# Side-chain requirements for a minibinder to BamE

A binder to this site on BamE, an outer membrane protein assembly factor from Pseudomonadota, must cover β-strands that mix nonpolar and polar side chains, together with a loop that presents proline, leucine and lysine in succession. The chemical problem is to bury the hydrophobic groups while accommodating their charged neighbors. All structures and binding outcomes here are computational estimates, and none has been measured.

Target sequence: MAALKPGIGGDEIRSRFGPPASEWHNEDGTVTWEYPQGPEGLQCHMLTLNAVRVLTRVEQVLAEPYFARIEKGWTHDRVRRLLGRPRTAVFFPLKREEVWDWRIESSHPGTQVLFNVHFDEAGAVTGTSRSEQSPGG

Starting 68-residue binder: MKFFLYLAKKLSKLSKEQLKQFAKEFEEYASKNPSISKSFSKKSKHGKENKELMKEILLHIRYLLNFR

Every substitution is in the binder. Each variant is built from, and compared with, the template, meaning the best design up to that point.

## Helix 4 across the strands and loop

The first variant has valine in place of Tyr63, glutamine in place of Asn66 and isoleucine in place of Phe67. Tyr63 packs against target Phe92, Lys95 and Glu97, hydrogen bonding to the last. Phe67 covers target Phe92, Val99, Asn116 and His118, while Asn66 grazes target residues 130–132. Together the substitutions give a severely compromised predicted affinity. No reliable pose emerges, perhaps because branched aliphatic groups cannot replace two broad rings.

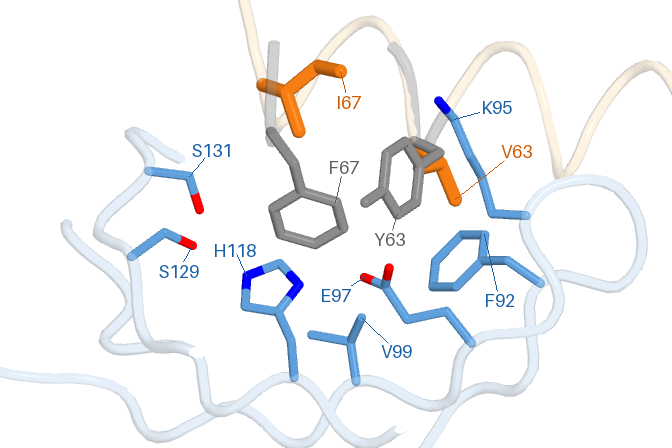
Valine 63 and isoleucine 67 overlaid on the template's pose near target Phe92, Glu97 and Val99, with old side chains gray, new ones orange and target residues blue. Only one of the repeated predictions is pictured each time, with dashes for its possible hydrogen bonds; the text goes by what most predictions agree on, which may be fewer bonds.

Histidine in place of Tyr63 and leucine in place of Phe67 alter the same two rings. This variant is predicted to be much the weaker binder, and its placement is uncertain. Histidine is aromatic but shorter, and may not reach target Glu97.

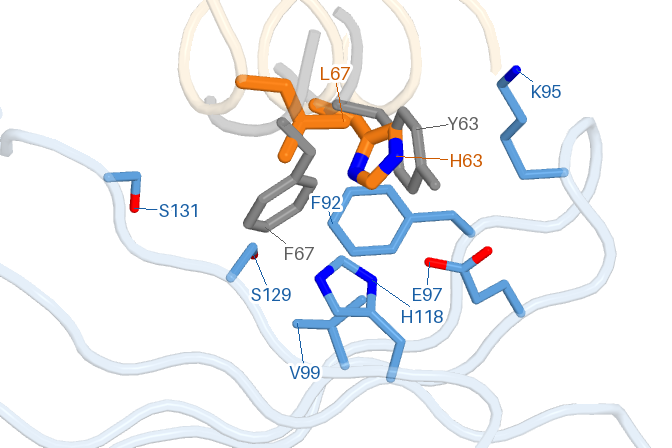
Histidine 63 and leucine 67 overlaid on the template's pose near target Phe92, Glu97 and His118.

Next come leucine in place of Asn50, alanine in place of Glu56 and glutamate in place of His60. Asn50 has no persistent contact, Glu56 rests on target Pro93, and His60 on target Leu94 and Lys95. The computed outcome is an improvement, and this becomes the template. Ala56 and Glu60 keep those contacts, Glu60 adds a salt bridge to Lys95, and binder Phe4 now meets Leu94. Charge pairing is a plausible cause, though it is not tested alone.

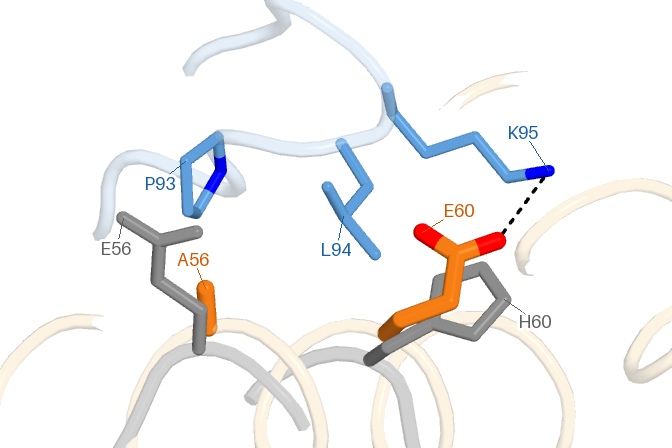
Glutamate 60 and alanine 56 beside target Pro93, Leu94 and Lys95.

Phenylalanine in place of Leu59, which lies against target Phe92 and Pro93, is combined with asparagine in place of the salt-bridging Glu60. Predicted recognition is far poorer, with no dependable pose. The larger ring may crowd the loop, and asparagine cannot pair charges with target Lys95.

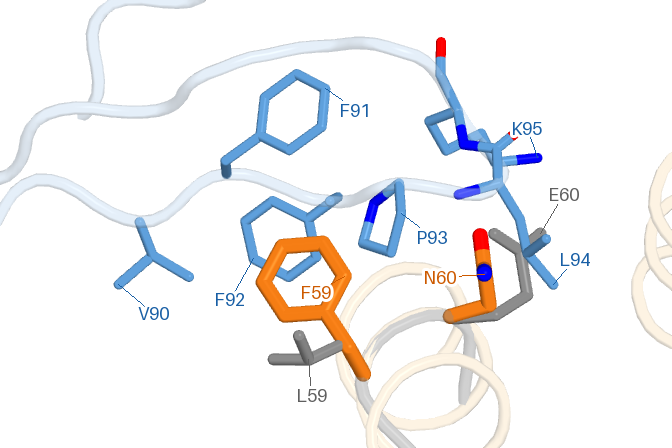
Asparagine 60 and phenylalanine 59 overlaid on the template's pose along target Phe92 to Lys95.

Valine in place of Arg62, isoleucine in place of Tyr63 and tyrosine in place of Phe67 change three residues that all touch target Phe92. The modelled consequence is greatly weakened binding. Without a credible pose, lost packing around Phe92 can only be suspected.

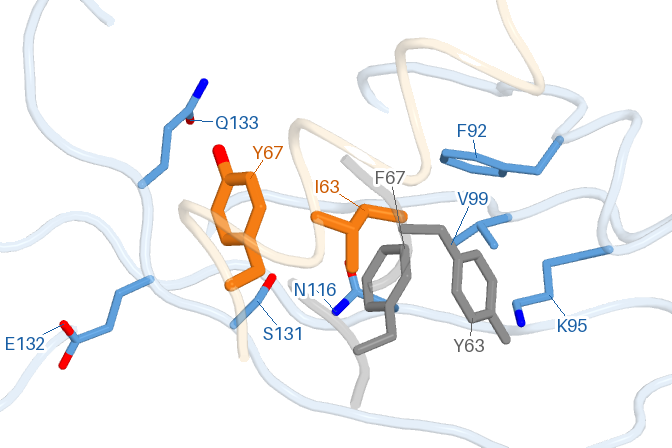
Tyrosine 67 and isoleucine 63 overlaid on the template's pose near target Phe92, Lys95 and Val99.

Tyrosine in place of Phe67 recurs, with leucine in place of Met1, glycine in place of Ala56 and lysine in place of Arg62. Met1 brushes target Arg96, Ala56 touches Pro93, and Arg62 leans on Phe92. Expected affinity is badly compromised. Tyr67 hydrogen bonds to target Thr88 and Asp101 but leaves His118, and Lys62 keeps Phe92. Binder Lys16 and Asn66 also gain hydrogen bonds, whereas Gly56 loses Pro93 and Glu60 no longer packs on target Lys95. The new polar contacts apparently fail to repay the lost packing, and glycine may also loosen the helix.

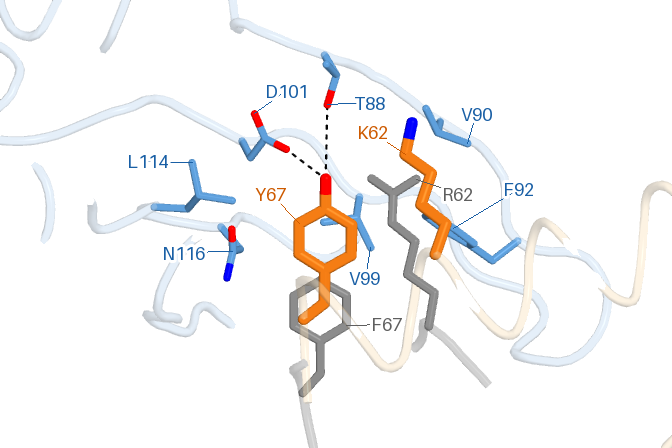
Tyrosine 67 and lysine 62 near target Thr88, Phe92, Val99 and Asp101.

Another variant carries phenylalanine in place of Leu59, aspartate in place of Glu60 and arginine in place of Phe67, spanning contacts from the target's loop to its strands. It is computed to bind far more weakly and cannot be placed reliably. A charge over target Phe92 and Val99 could be costly, as could added bulk at 59.

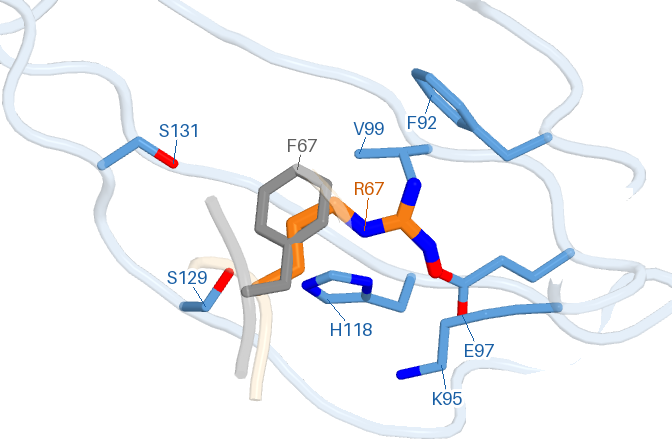
Arginine 67 near target Phe92, Val99 and His118.

## Helix 1 and the loop contacts

Arginine in place of Phe4, which touches target Leu94, accompanies aspartate in place of Leu5, which has no lasting contact. The predicted outcome is an improvement, and both are carried forward. Arg4 still packs on Leu94, and Asp5 stays off the target. Binder Ala56 gains Leu94, Glu60 hydrogen bonds to the backbone of target Lys95, and Tyr63 reaches target His118. The benefit may be indirect, through a slight reseating of helix 4.

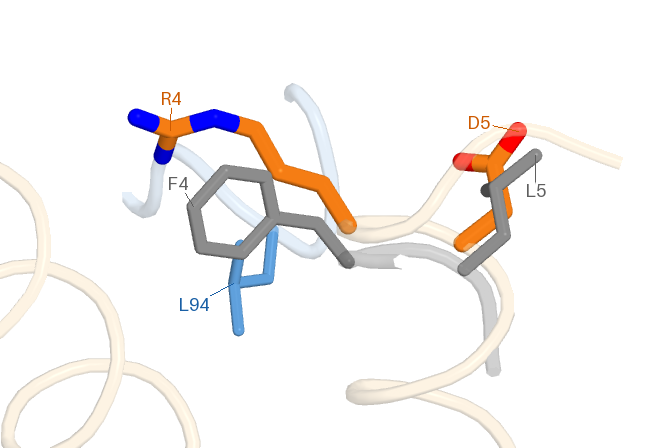
Arginine 4 and aspartate 5 with target Leu94.

Valine in place of Ala56 and arginine in place of Glu60, both on the target's loop, join methionine in place of Phe67 on the strands. Modelled recognition is much poorer, and no trustworthy pose results. Arg60 would face the like charge of target Lys95, although either other substitution may contribute.

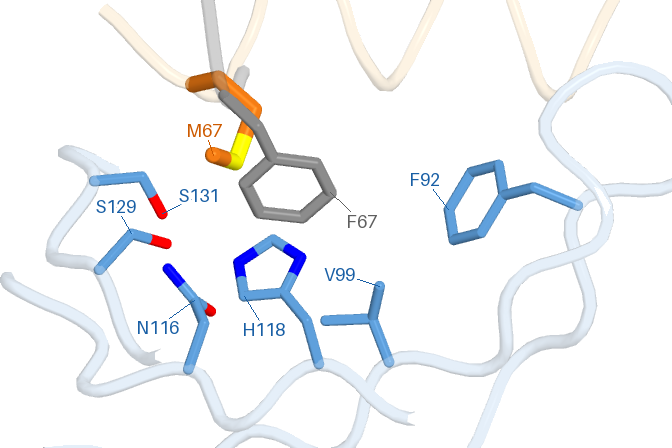
Methionine 67 overlaid on the template's pose near target Phe92, Val99 and His118.

Glutamate in place of Tyr6, a residue without stable contact, is paired with aspartate in place of Glu60, the partner of target Lys95. The predicted consequence is preserved binding, and the template stands. Asp60 keeps the salt bridge and target Leu94 but loses the packing and backbone hydrogen bond with Lys95, while binder Tyr63 leaves target His118. Charge seems to matter more here than length.

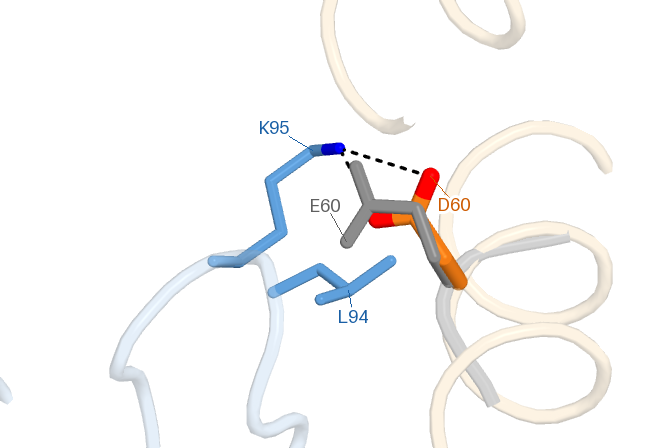
Aspartate 60 beside target Leu94 and Lys95.

## Helix 4 around target Phe92 and Lys95

Glutamine in place of Tyr63 alters the residue now contacting target Phe92, Lys95, Glu97 and His118, and tyrosine in place of Leu64 alters one that skims Lys95. The pair sharply compromises computed affinity and leaves the pose unresolved. Glutamine can donate a hydrogen bond but offers no ring, and one at 64 evidently does not compensate.

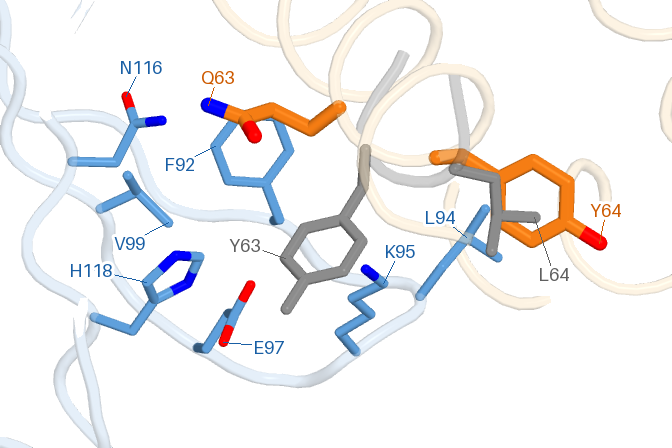
Glutamine 63 and tyrosine 64 near target Phe92, Lys95 and Glu97.

The next variant has phenylalanine in place of Leu11, lysine in place of Leu64 and methionine in place of Phe67. The leucines lightly touch target Leu94 and Lys95, respectively, while Phe67 covers the strands. It is predicted to be a far weaker binder, with no settled pose. Methionine may fit the strands poorly, and Lys64 could repel Lys95.

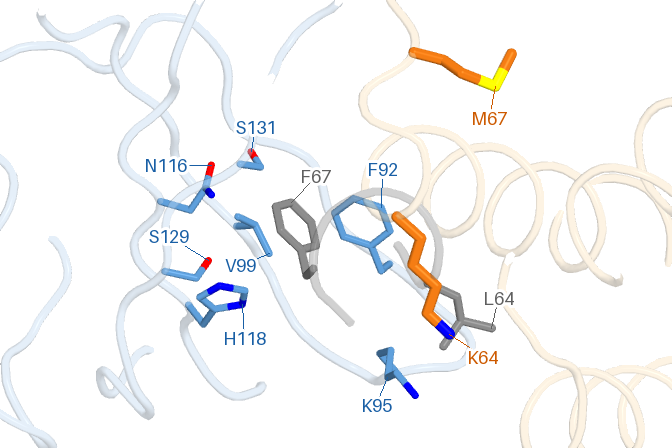
Methionine 67 and lysine 64 overlaid on the template's pose near target Phe92, Lys95 and Val99.

Aspartate in place of Glu60 and asparagine in place of Tyr63 shorten the partners of target Lys95 and Glu97. The expected outcome is a steep decline, and the pose is again uncertain. Since Asp60 is tolerated alongside Glu6, losing the tyrosine is the likelier cause.

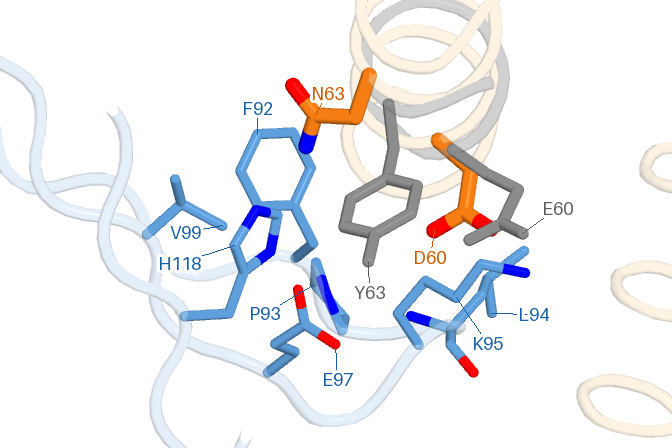
Asparagine 63 and aspartate 60 overlaid on the template's pose near target Phe92, Lys95 and Glu97.

Isoleucine in place of Leu7, marginally touching target Leu94, comes with aspartate in place of Glu25, which has no regular contact. Predicted recognition is intact, and the template is retained. Ile7 remains marginal, binder Ala8 gains Leu94, and Glu60 stops packing on target Lys95. These small shifts may offset each other.

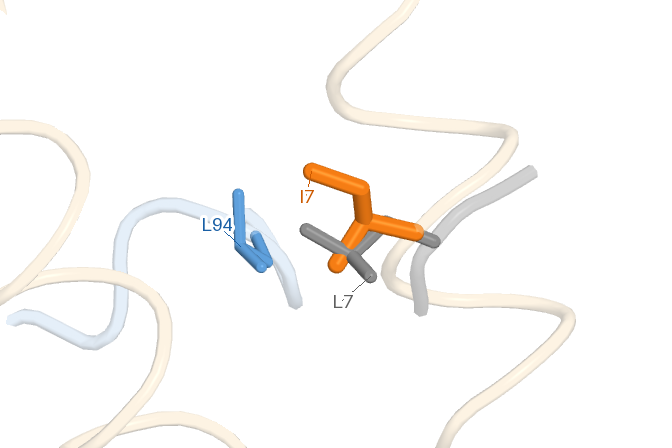
Isoleucine 7 with target Leu94.

Tyrosine in place of Leu59, with leucine in place of both Tyr63 and Phe67, rearranges the nonpolar groups on target Phe92. The computed consequence is drastically weakened binding, without a convincing pose. Hydrophobicity alone appears insufficient, and shape probably matters too.

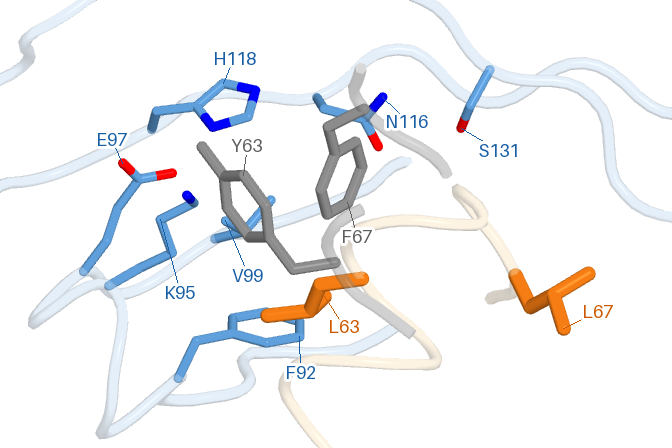
Leucines 63 and 67 overlaid on the template's pose near target Phe92, Glu97 and Val99.

Glutamine in place of Glu60, the partner of target Lys95, is introduced with leucine in place of Phe26 and threonine in place of Asn66. Phe26 has no sustained contact, and Asn66 brushes target Ser131. Predicted affinity is heavily compromised, and no pose is secure. Glutamine keeps glutamate's length without its charge, suggesting the lost salt bridge as one cause.

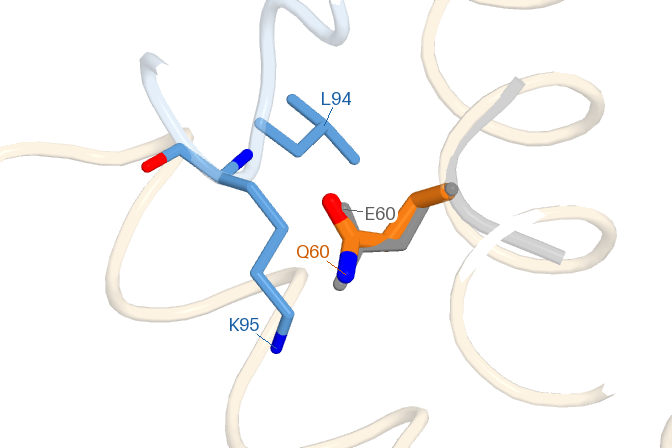
Glutamine 60 overlaid on the template's pose beside target Leu94 and Lys95.

## The interface margin and the helices behind it

Isoleucine in place of Leu7 returns, with phenylalanine in place of Tyr29, tyrosine in place of Met54 and valine in place of Ile61. Only Leu7 touches the target, faintly, at Leu94. This variant is the stronger predicted binder and becomes the template. None of the new residues holds a steady target contact, so the interface does not explain the gain; altered internal packing is one possibility.

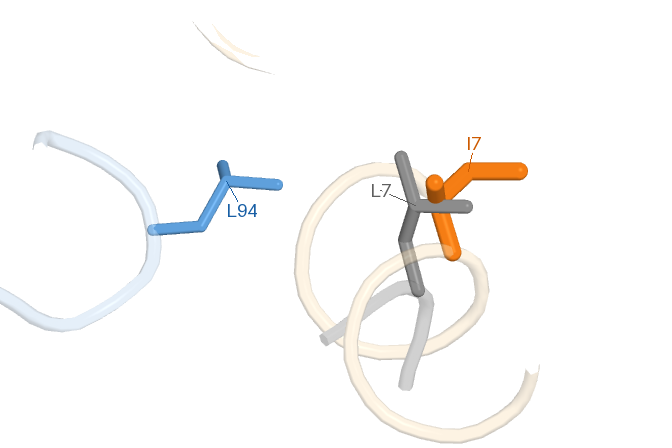
Isoleucine 7 with target Leu94.

Tyrosine in place of Arg4 and aspartate in place of Glu60 change contacts with target Leu94 and, for Glu60, Lys95. They accompany leucine in place of Phe26 and valine in place of Ala30, neither in steady contact. The modelled outcome is essentially no change, and the template stays. Tyr4 packs on Leu94 and Asp60 keeps the salt bridge, which probably preserves what matters.

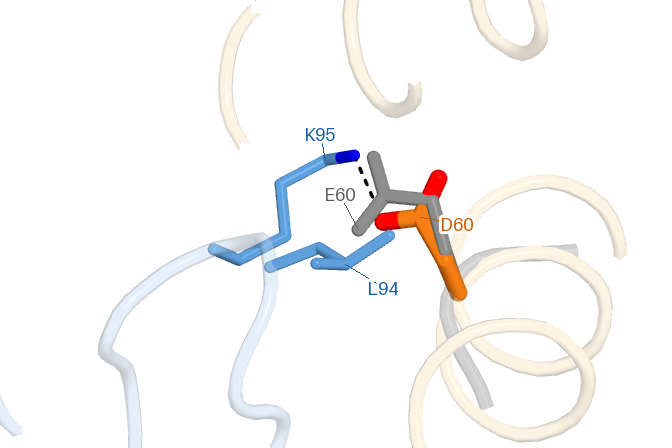
Aspartate 60 beside target Leu94 and Lys95.

## The whole interface

The best design is the template carrying Arg4, Asp5, Ile7, Phe29, Leu50, Tyr54, Ala56, Glu60 and Val61. It is predicted to bind far better than the starting design, with a confidently modelled interface.

Final sequence: MKFRDYIAKKLSKLSKEQLKQFAKEFEEFASKNPSISKSFSKKSKHGKELKELYKAILLEVRYLLNFR

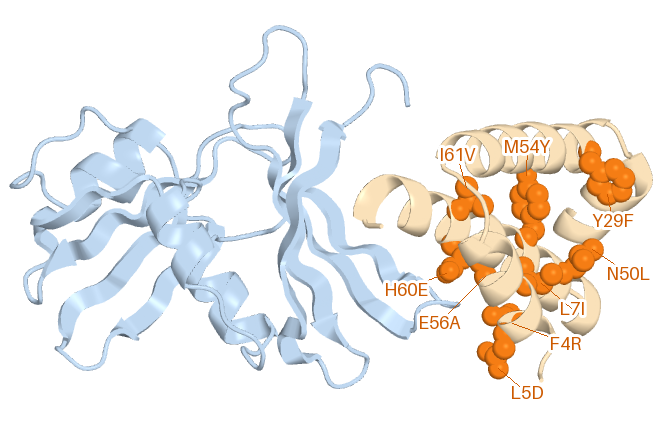
The final complex, with the target pale blue, the binder pale orange and side chains that differ from the start as orange spheres.

The predictions favor a helix that surrounds target Phe92 with binder Leu59, Arg62, Tyr63 and Phe67. Tyrosine at 63 combines ring packing with a hydrogen bond to target Glu97, and phenylalanine at 67 covers target Val99, Asn116 and His118. Along the loop, they favor an acid at 60, either glutamate or aspartate, opposite target Lys95, and alanine at 56 against target Pro93 and Leu94. Binder Ala8 and residue 4 also cover Leu94, with both arginine and tyrosine accommodated at 4.

The predictions disfavor replacing either ring at 63 or 67, putting an aromatic group at 59, glycine or valine at 56, and an amide or a positive charge at 60. Each of these was tried only alongside other substitutions, so the individual penalties remain inferences.